# Changing a minibinder against a DUF2218 protein

The target was a DUF2218 domain-containing protein from Actinomycetaceae.

Target sequence: MESVATVTTSRAARYGKQLAAHMGRRISASWDGESGSLEFSDSCAVGLHASDEALTMSLKCPSDEIGHFESVIGRHLARFGAREALTVCWIRDDGSEGTTQGPFTPESKPAG

Starting binder: NSEMYKKKIAKLIKQLKKLLKKFPPGSPDYAFAASIISVLAKAAKRAKSPRALLNVLIQAKNIVRLVSEMVEKEAKKRKKKKKKS

A model of the two together, with the target as the first chain:
């Protein structure tokens, strides 16, 4: 199954780099300044591309896991972009409703 | 309503397919753009609710802007190299 989200932001390359750096502590991740990938497993990966005004993500994942990885990716991005109220909305190739993450409050205190 | 959304999405996908032809064959940008256009087309055809279809329309507009920027970047790189030769 495939899911796509395009996040409108002038900071797309910054968020793509930040996401790859954060996830790269635990999984194979790459970022070349404009494009990147995150490999969650042999069957689950996301491709990323930053333009001047948007970060676009293409998630390829088994259908029973796609909602989980939409949430993992989207929540991290929405937290990174909380100051501009980033919202991540996914569309799926099977026509089902994708999930939405964010916006988050920019002044969140550590809860644990 | 849903029929109007499908008509608008179809127009945007047609525009995207034209833009896709402007990429060099086999480039990574082509592969990425082709993949997201394929997801858009399938999502619109298979949409299971009016909300899913509306989300596809919103994303299609964003993707047209993205792909247009990718094409313009590629064209500018090629023109700069030829202009200097």
């Amino acid at each position: 199954m495939e899911s796509v989200a395009t996040v409108t932001t002038s900071r797309a390359a910054r968020y793509g780099k930040q996401l790859a750096a954060h996830m790269g502590r635990r999984i194979s991740a790459s970022w070349d300044g404009e494009s990147g990938s995150l490999e969650f497993s042999d069957s689950c990966a996301v491709g990323l591309h930053a333009s001047d005004e948007a970060l676009t993500m293409s998630l390829k994942c088994p259908s029973d896991e796609i909602g989980h990885f939409e949430s993992v990716i989207g929540r991290h991005l929405a937290r990174f972009g909380a100051r501009e109220a980033l919202t991540v909305c996914w569309i799926r190739d099977d026509g089902s409703e994708g999930t939405t993450q964010g916006p988050f409050t920019p002044e969140s205190k550590p809860a644990g | 309503n849903s029929e109007m959304y499908k008509k608008k999405i179809a127009k945007l996908i047609k525009q995207l397919k034209k833009l896709l032809k402007k990429f060099p064959p086999g480039s990574p940008d082509y592969a990425f753009a082709a993949s997201i256009i394929s997801v858009l087309a399938k999502a619109a055809k298979r949409a299971k609710s009016p909300r899913a279809l509306l989300n596809v329309l919103i994303q299609a507009k964003n993707i047209v802007r993205l792909v247009s920027e990718m094409v313009e970047k590629e064209a500018k790189k090629r023109k700069k190299k030829k202009k200097k030769s």

All structures and binding effects here were computed, and only experiments could confirm them.

## Design 1: A52V

A52V was predicted to improve binding. In the binder's third helix, Ala52 had rested against Glu97 in a target loop, and valine kept that contact. Its extra methyl groups probably filled the space more snugly. Elsewhere, the binder's Ile63 reached target Thr6, while its Asn55 left target Cys89. The change was carried forward.

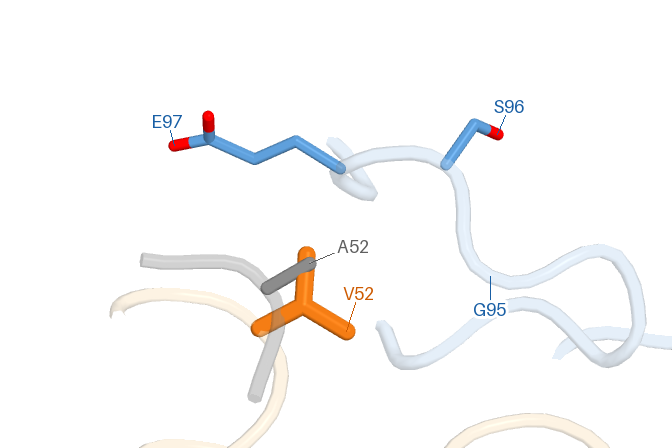
A52V beside target Gly95, Ser96 and Glu97, with the old side chain gray, the new one orange and target residues blue, as in all close-ups. The close-ups each come from a single predicted structure, whose polar contacts are dashed; only those that persist from model to model count as bonds in the text.

## Design 2: A43N

A43N brought a large predicted loss against the best design so far. Ala43, in the binder's second helix, had only grazed the target's Ile91, Arg92, Asp93 and Gly95. With asparagine the binder shifted, putting residue 43 against target Thr8, and binder Gln59 lost its hydrogen bonds to target Thr6 and Cys89. Alanine's small size had probably let the helix sit close.

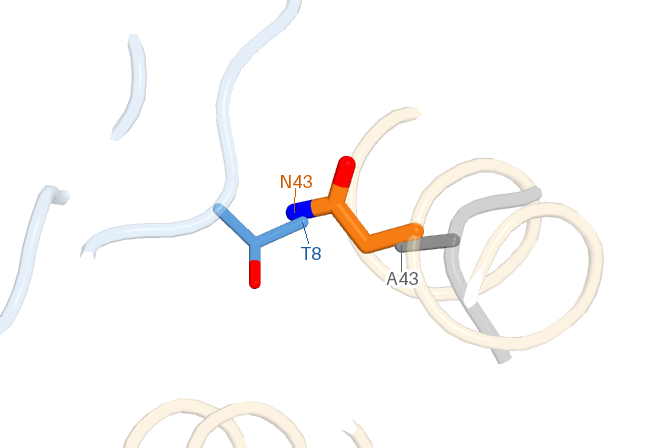
A43N near target Thr8, with the old binder laid onto the new pose.

## Design 3: R46Q

R46Q left predicted binding about the same and was not kept. Like the arginine, glutamine in the binder's second helix hydrogen-bonded to the backbone of target Asp93 and lay against Asp94. A positive charge therefore seemed dispensable here, despite the acidic surroundings.

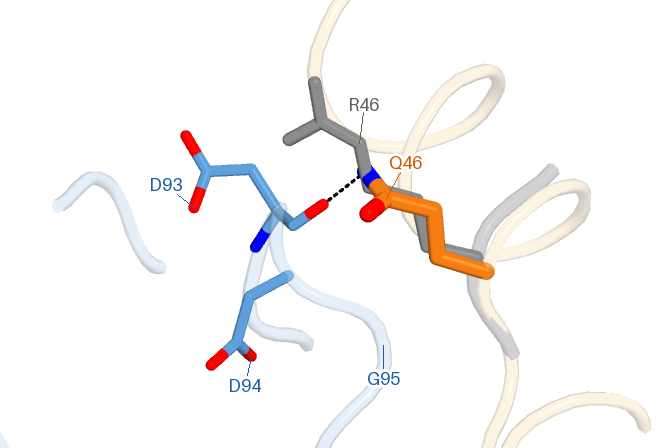
R46Q beside target Asp93, Asp94 and Gly95.

## Design 4: F32I, A47R and Q59K

With F32I, A47R and Q59K, the binder was predicted to bind far worse. It could not be placed reliably, so the new contacts were unknown. Binder Phe32 had covered target Gly47, Leu48, His49 and Thr56, Ala47 had brushed target Gly95, and Gln59 had hydrogen-bonded to target Thr6 and Cys89. Lysine cannot accept hydrogen bonds as glutamine does, but any of the changes could have been responsible.

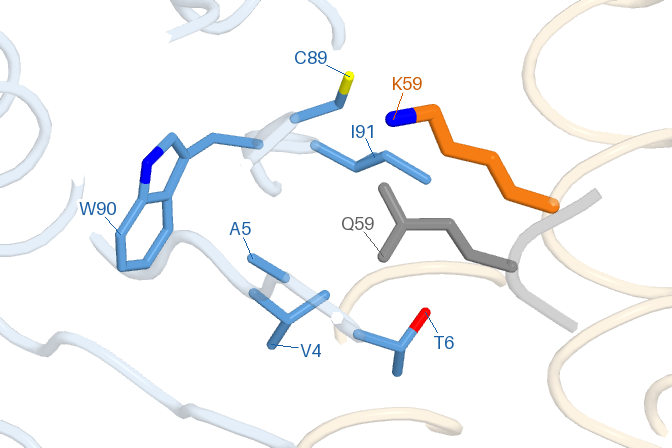
Q59K with target Val4, Ala5, Thr6, Cys89, Trp90 and Ile91.

## Design 5: V39L, K42A and A43T

Combining V39L, K42A and A43T in the second helix gave a large predicted loss. Leu39 added target Ile91 to valine's contacts with Glu2, Val4 and Asp93, and Thr43 hydrogen-bonded to the target's Arg92 backbone. However, Ala42 scarcely reached target Asp93, where lysine had packed, and binder Phe32 left target Gly47 and Leu48. The added bulk may have disturbed the helix's seating.

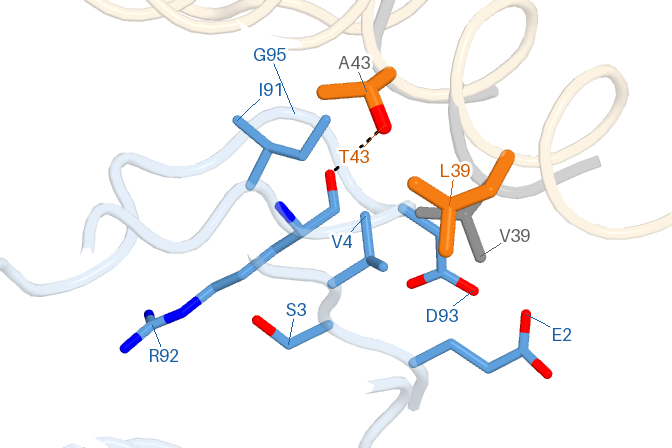
V39L and A43T with target Glu2, Ser3, Val4, Ile91, Arg92, Asp93 and Gly95.

## Design 6: S35N, A43D and Q59N

S35N, A43D and Q59N were predicted to impair binding severely, and no dependable placement emerged. Binder Ser35 had hydrogen-bonded to target Glu2. Aspartate at 43 would have put a negative charge near target Asp93, and asparagine at 59 might have been too short for glutamine's hydrogen bonds. Their effects could not be separated.

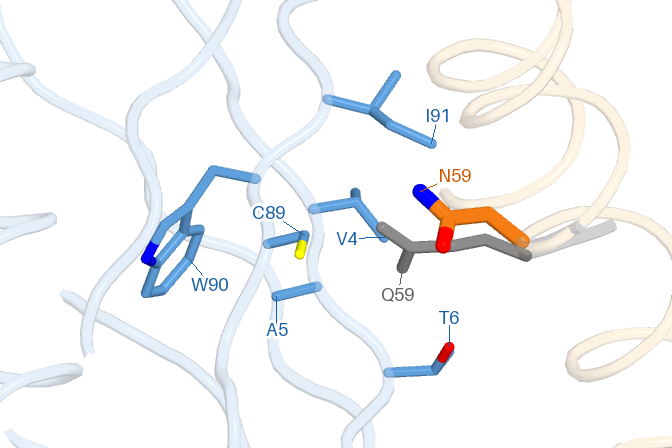
Q59N laid onto the earlier design's pose, with target Val4, Ala5, Thr6, Cys89, Trp90 and Ile91.

## Design 7: P28A, F32N and N55K

P28A, F32N and N55K produced a predicted gain. Asn32 covered less surface than phenylalanine, but stayed against the target's His49 and Thr56 and hydrogen-bonded to the threonine. Lys55 traded asparagine's contact with target Ile91 for a salt bridge to Glu97 and a hydrogen bond to the Gly98 backbone. Ala28 lightly touched target Glu34 and His49, where proline had made no steady contact.

Binder Asp29 also gained a hydrogen bond to target His49, although Gln59 lost those to target Thr6. Better polar pairing plausibly helped, but no single change could be credited. All three were carried forward.

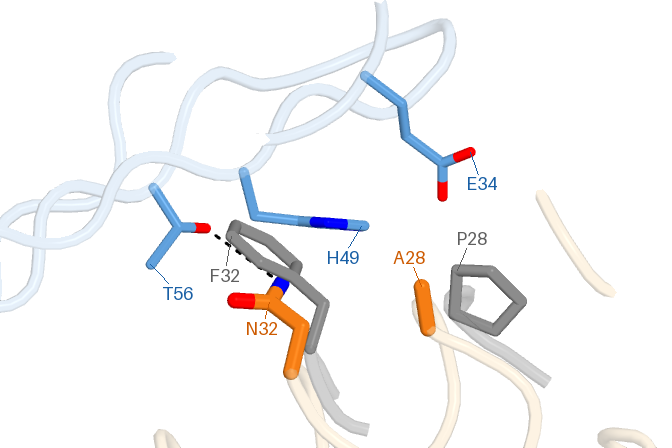
F32N and P28A near target Glu34, His49 and Thr56, with the old binder laid onto the new pose.

## Design 8: L40Y, N62Q and M70E

The binder carrying L40Y, N62Q and M70E was predicted to bind better. In the second helix, leucine had touched target Ile91, and the larger Tyr40 reached Val4 as well. Gln62 kept asparagine's hydrogen bond to target Thr8. Glu70 gave up methionine's contact with target Ser51 and sat near Asp52, an unpromising pairing of like charges. The ring's wider hydrophobic coverage was the likeliest benefit, though it was not tested alone. This became the best design so far.

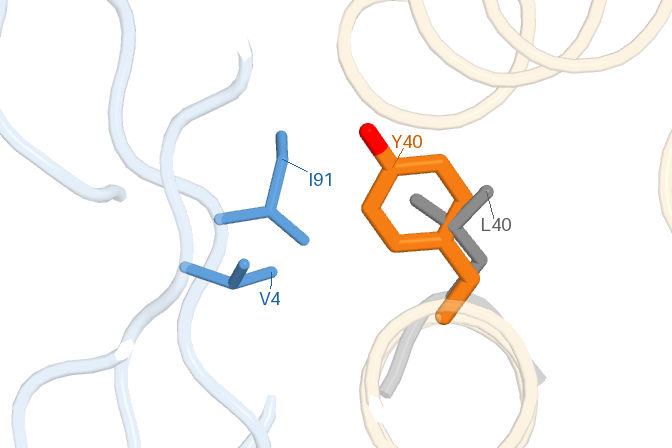
L40Y with target Val4 and Ile91.

## Design 9: I36A, Y40V and K55S

A large predicted loss followed I36A, Y40V and K55S. Each shortened a binder side chain: Ala36 lost target Thr56, Val40 lost Val4 and only skimmed Ile91, and Ser55 gave up the salt bridge to Glu97. The binder's loop residue Lys48 also lost its backbone hydrogen bond to target Gly95. Gln59 regained its bonds to target Thr6, apparently too little compensation.

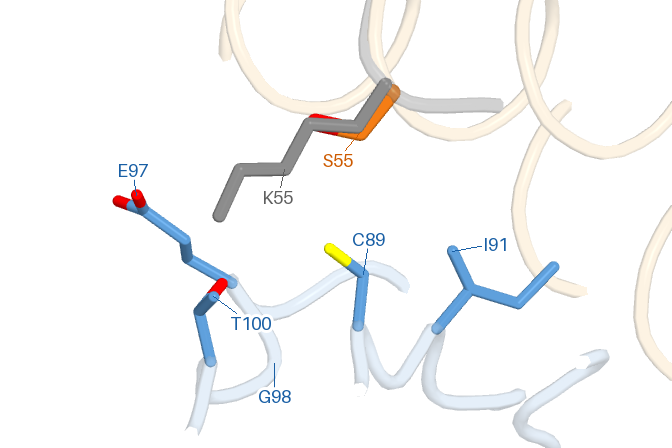
K55S with target Cys89, Ile91, Glu97, Gly98 and Thr100.

## Design 10: D29M, Y40Q and V56L

D29M, Y40Q and V56L were predicted to make binding much worse. Met29 removed a like-charge pairing with target Glu34, but replaced the hydrogen bond to His49 with simple packing. Leu56 touched target Ile91 as valine had. Gln40 made no lasting contact, and the binder's Lys48 again lost its backbone bond. Losing the ring over target Val4 and Ile91 was a plausible cause.

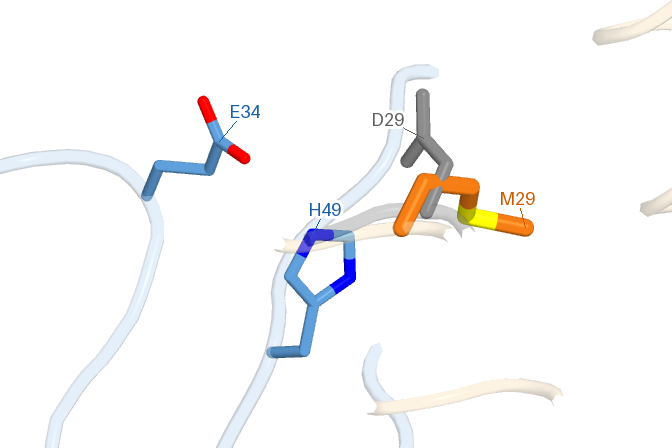
D29M beside target Glu34 and His49.

## Design 11: A28R, R46K and A47R

Together, A28R, R46K and A47R impaired predicted binding. Arg28 reached beyond alanine to form a salt bridge with target Asp32. However, Lys46 touched target Asp94 without the bond to the Asp93 backbone that arginine and glutamine had made. Arg47 lost alanine's light contact with target Gly95, and binder Lys48 lost its backbone bond there. A looser hold on this loop probably outweighed the new bridge.

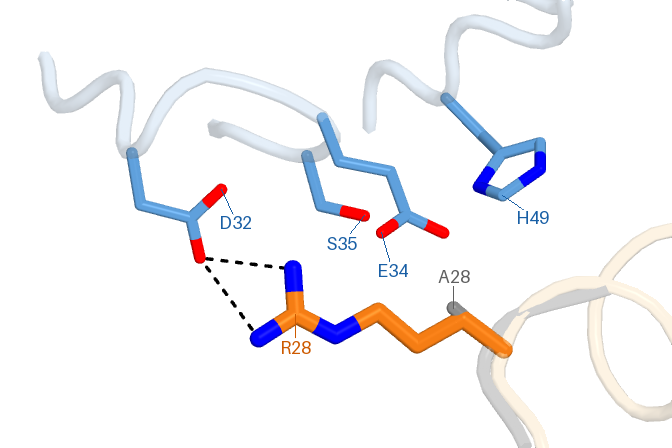
A28R with target Asp32, Glu34, Ser35 and His49.

## Design 12: I36F

I36F alone gave a predicted loss. Isoleucine had rested on target Thr56, and the ring extended to Val4 and Ala5. Its binder neighbors lost contacts, however: Tyr40 with target Val4, Asn32 with Thr56, and Ser35 with Glu2. Phenylalanine seemed to crowd a surface the second helix already covered.

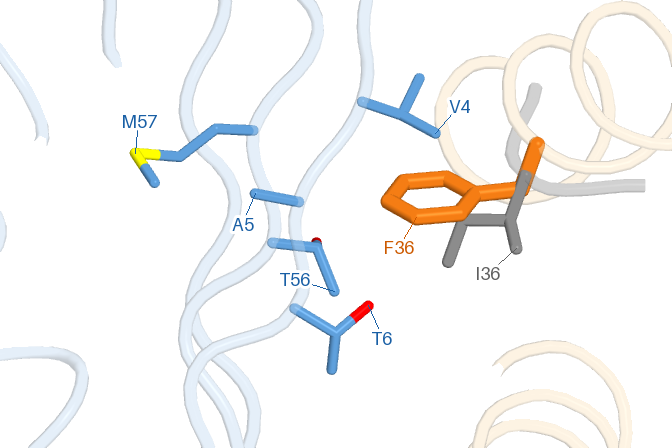
I36F with target Val4, Ala5, Thr6, Thr56 and Met57.

## Design 13: K42R

Predicted binding was essentially unchanged by K42R. Lysine had lain against target Asp93, and arginine added salt bridges to both Asp93 and Glu2. Binder Ser35 meanwhile lost its hydrogen bond to that glutamate, perhaps offsetting the benefit. Lysine stayed.

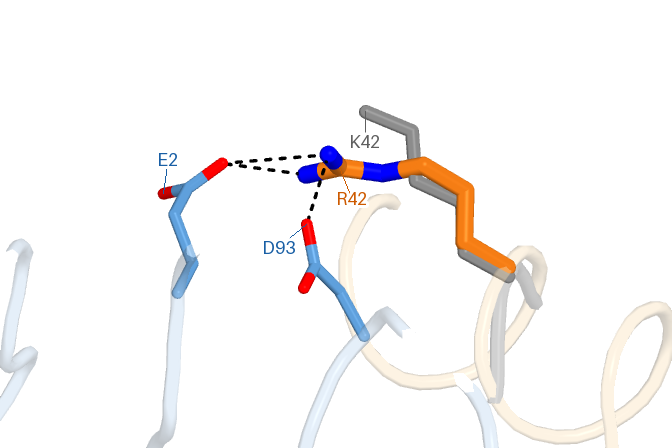
K42R with target Glu2 and Asp93.

## Design 14: N32V, Y40V and A43L

N32V, Y40V and A43L led to a large predicted loss. Val32 still touched target His49 and Thr56 but could not supply asparagine's hydrogen bond. Val40 hardly reached target Ile91, which the bulkier Leu43 now contacted, and binder Lys48 came away from target Gly95 and Ser96. This fitted the earlier losses with a smaller residue 40 or a larger residue 43, without distinguishing between them.

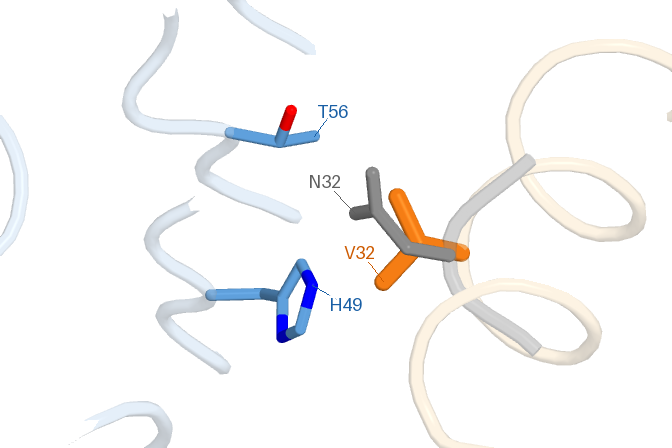
N32V with target His49 and Thr56.

## Design 15: D29K, I63Q and L66I

D29K, I63Q and L66I made little predicted difference and were not adopted. Lys29 turned the repulsion with target Glu34 into a salt bridge but lost the bond to His49. Gln63 added hydrogen bonds to target Thr6 and Thr56, and residue 66 moved from target Glu53 to Ala54. Binder Tyr40 left target Val4 and Gln62 lost its bond to Thr8, so the exchanges may have balanced.

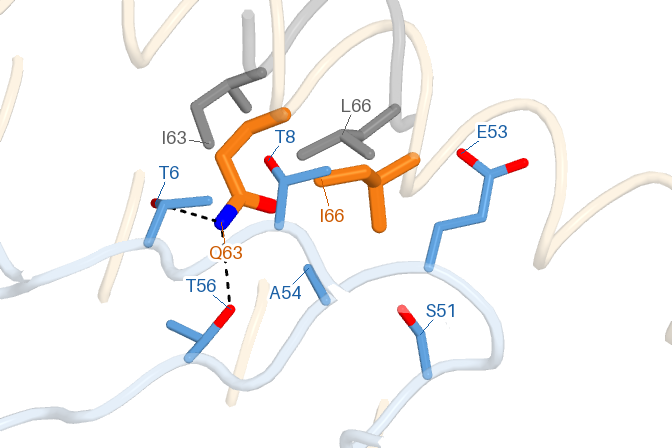
L66I and I63Q with target Thr6, Thr8, Ser51, Glu53, Ala54 and Thr56.

## Design 16: A28L, K55T and E70R

With A28L, K55T and E70R, predicted binding held level, and none was kept. Leu28 made fuller contact with target Glu34 than alanine had. Thr55 lost the salt bridge to target Glu97 and packed against Ile91, while Arg70 exchanged the repulsion with target Asp52 for a bridge to Glu34. The Lys55 bridge thus appeared replaceable, at least in this combination.

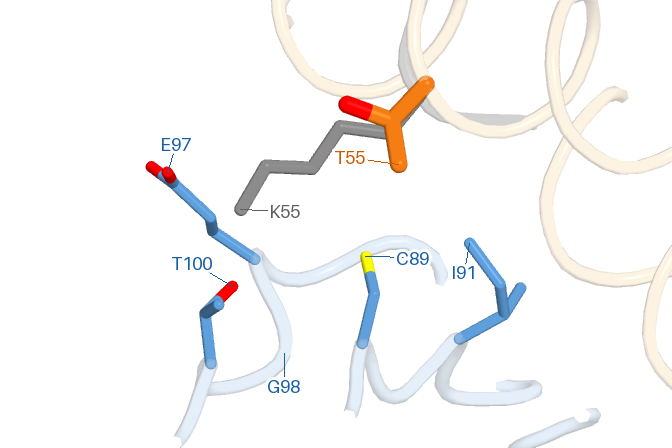
K55T with target Cys89, Ile91, Glu97, Gly98 and Thr100.

## Design 17: S85N

S85N had no appreciable predicted effect. Neither serine nor asparagine at the binder's C-terminus engaged the target steadily, and serine was retained.

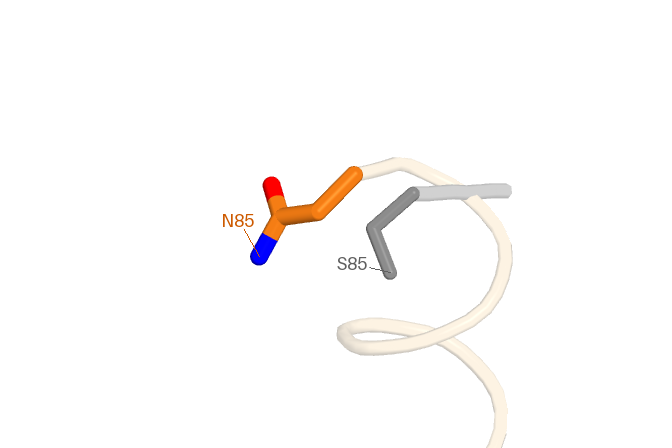
S85N, with no target residue near enough to draw.

## Design 18: Q62N

Q62N was predicted to bind about as well as the best design so far, and was not kept. Both amides hydrogen-bonded from the third helix to target Thr8. This reversal suggested that N62Q had contributed little to design 8.

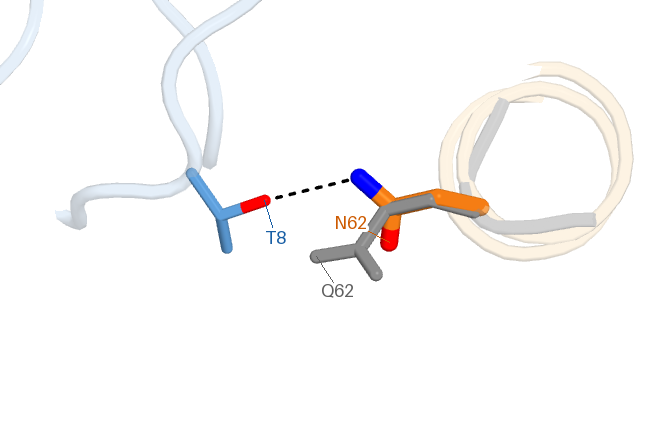
Q62N with target Thr8.

## The final design

Design 8 was the best overall, carrying P28A, F32N, L40Y, A52V, N55K, N62Q and M70E. It was predicted to bind far better than the starting binder, with a confidently modelled interface.

Final binder: NSEMYKKKIAKLIKQLKKLLKKFPPGSADYANAASIISVYAKAAKRAKSPRVLLKVLIQAKQIVRLVSEEVEKEAKKRKKKKKKS

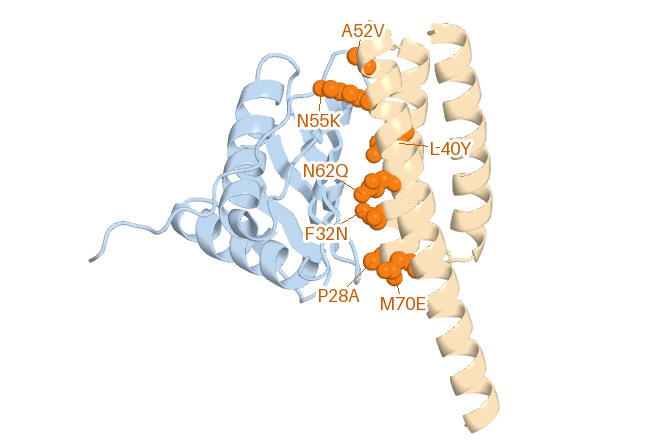
The final complex, with the target pale blue, the binder pale orange and side chains that differ from the start as orange spheres.

## What the predictions favored

The predictions favored hydrophobic cover over the target's strand residues Val4 and Ile91, supplied by binder Val39, Tyr40 and Val56, with Gln59 also against Ile91. Beside these, they favored a small alanine at binder position 43 and isoleucine over phenylalanine at 36. Asn32 suited target His49 and Thr56, and either amide at 62 served target Thr8.

Along the target loop from Asp93 to Glu97, the preferred binder had valine at 52, a hydrogen-bonding arginine or glutamine at 46, and the Lys48 backbone paired with target Gly95. Binder Arg51 and Lys55 complemented target Glu97, but adding salt bridges elsewhere brought no net predicted gain.

The changes to avoid were enlarging residue 43, putting phenylalanine at 36, shrinking Tyr40 and loosening the hold on the loop, although the last two were seen only in designs with several changes.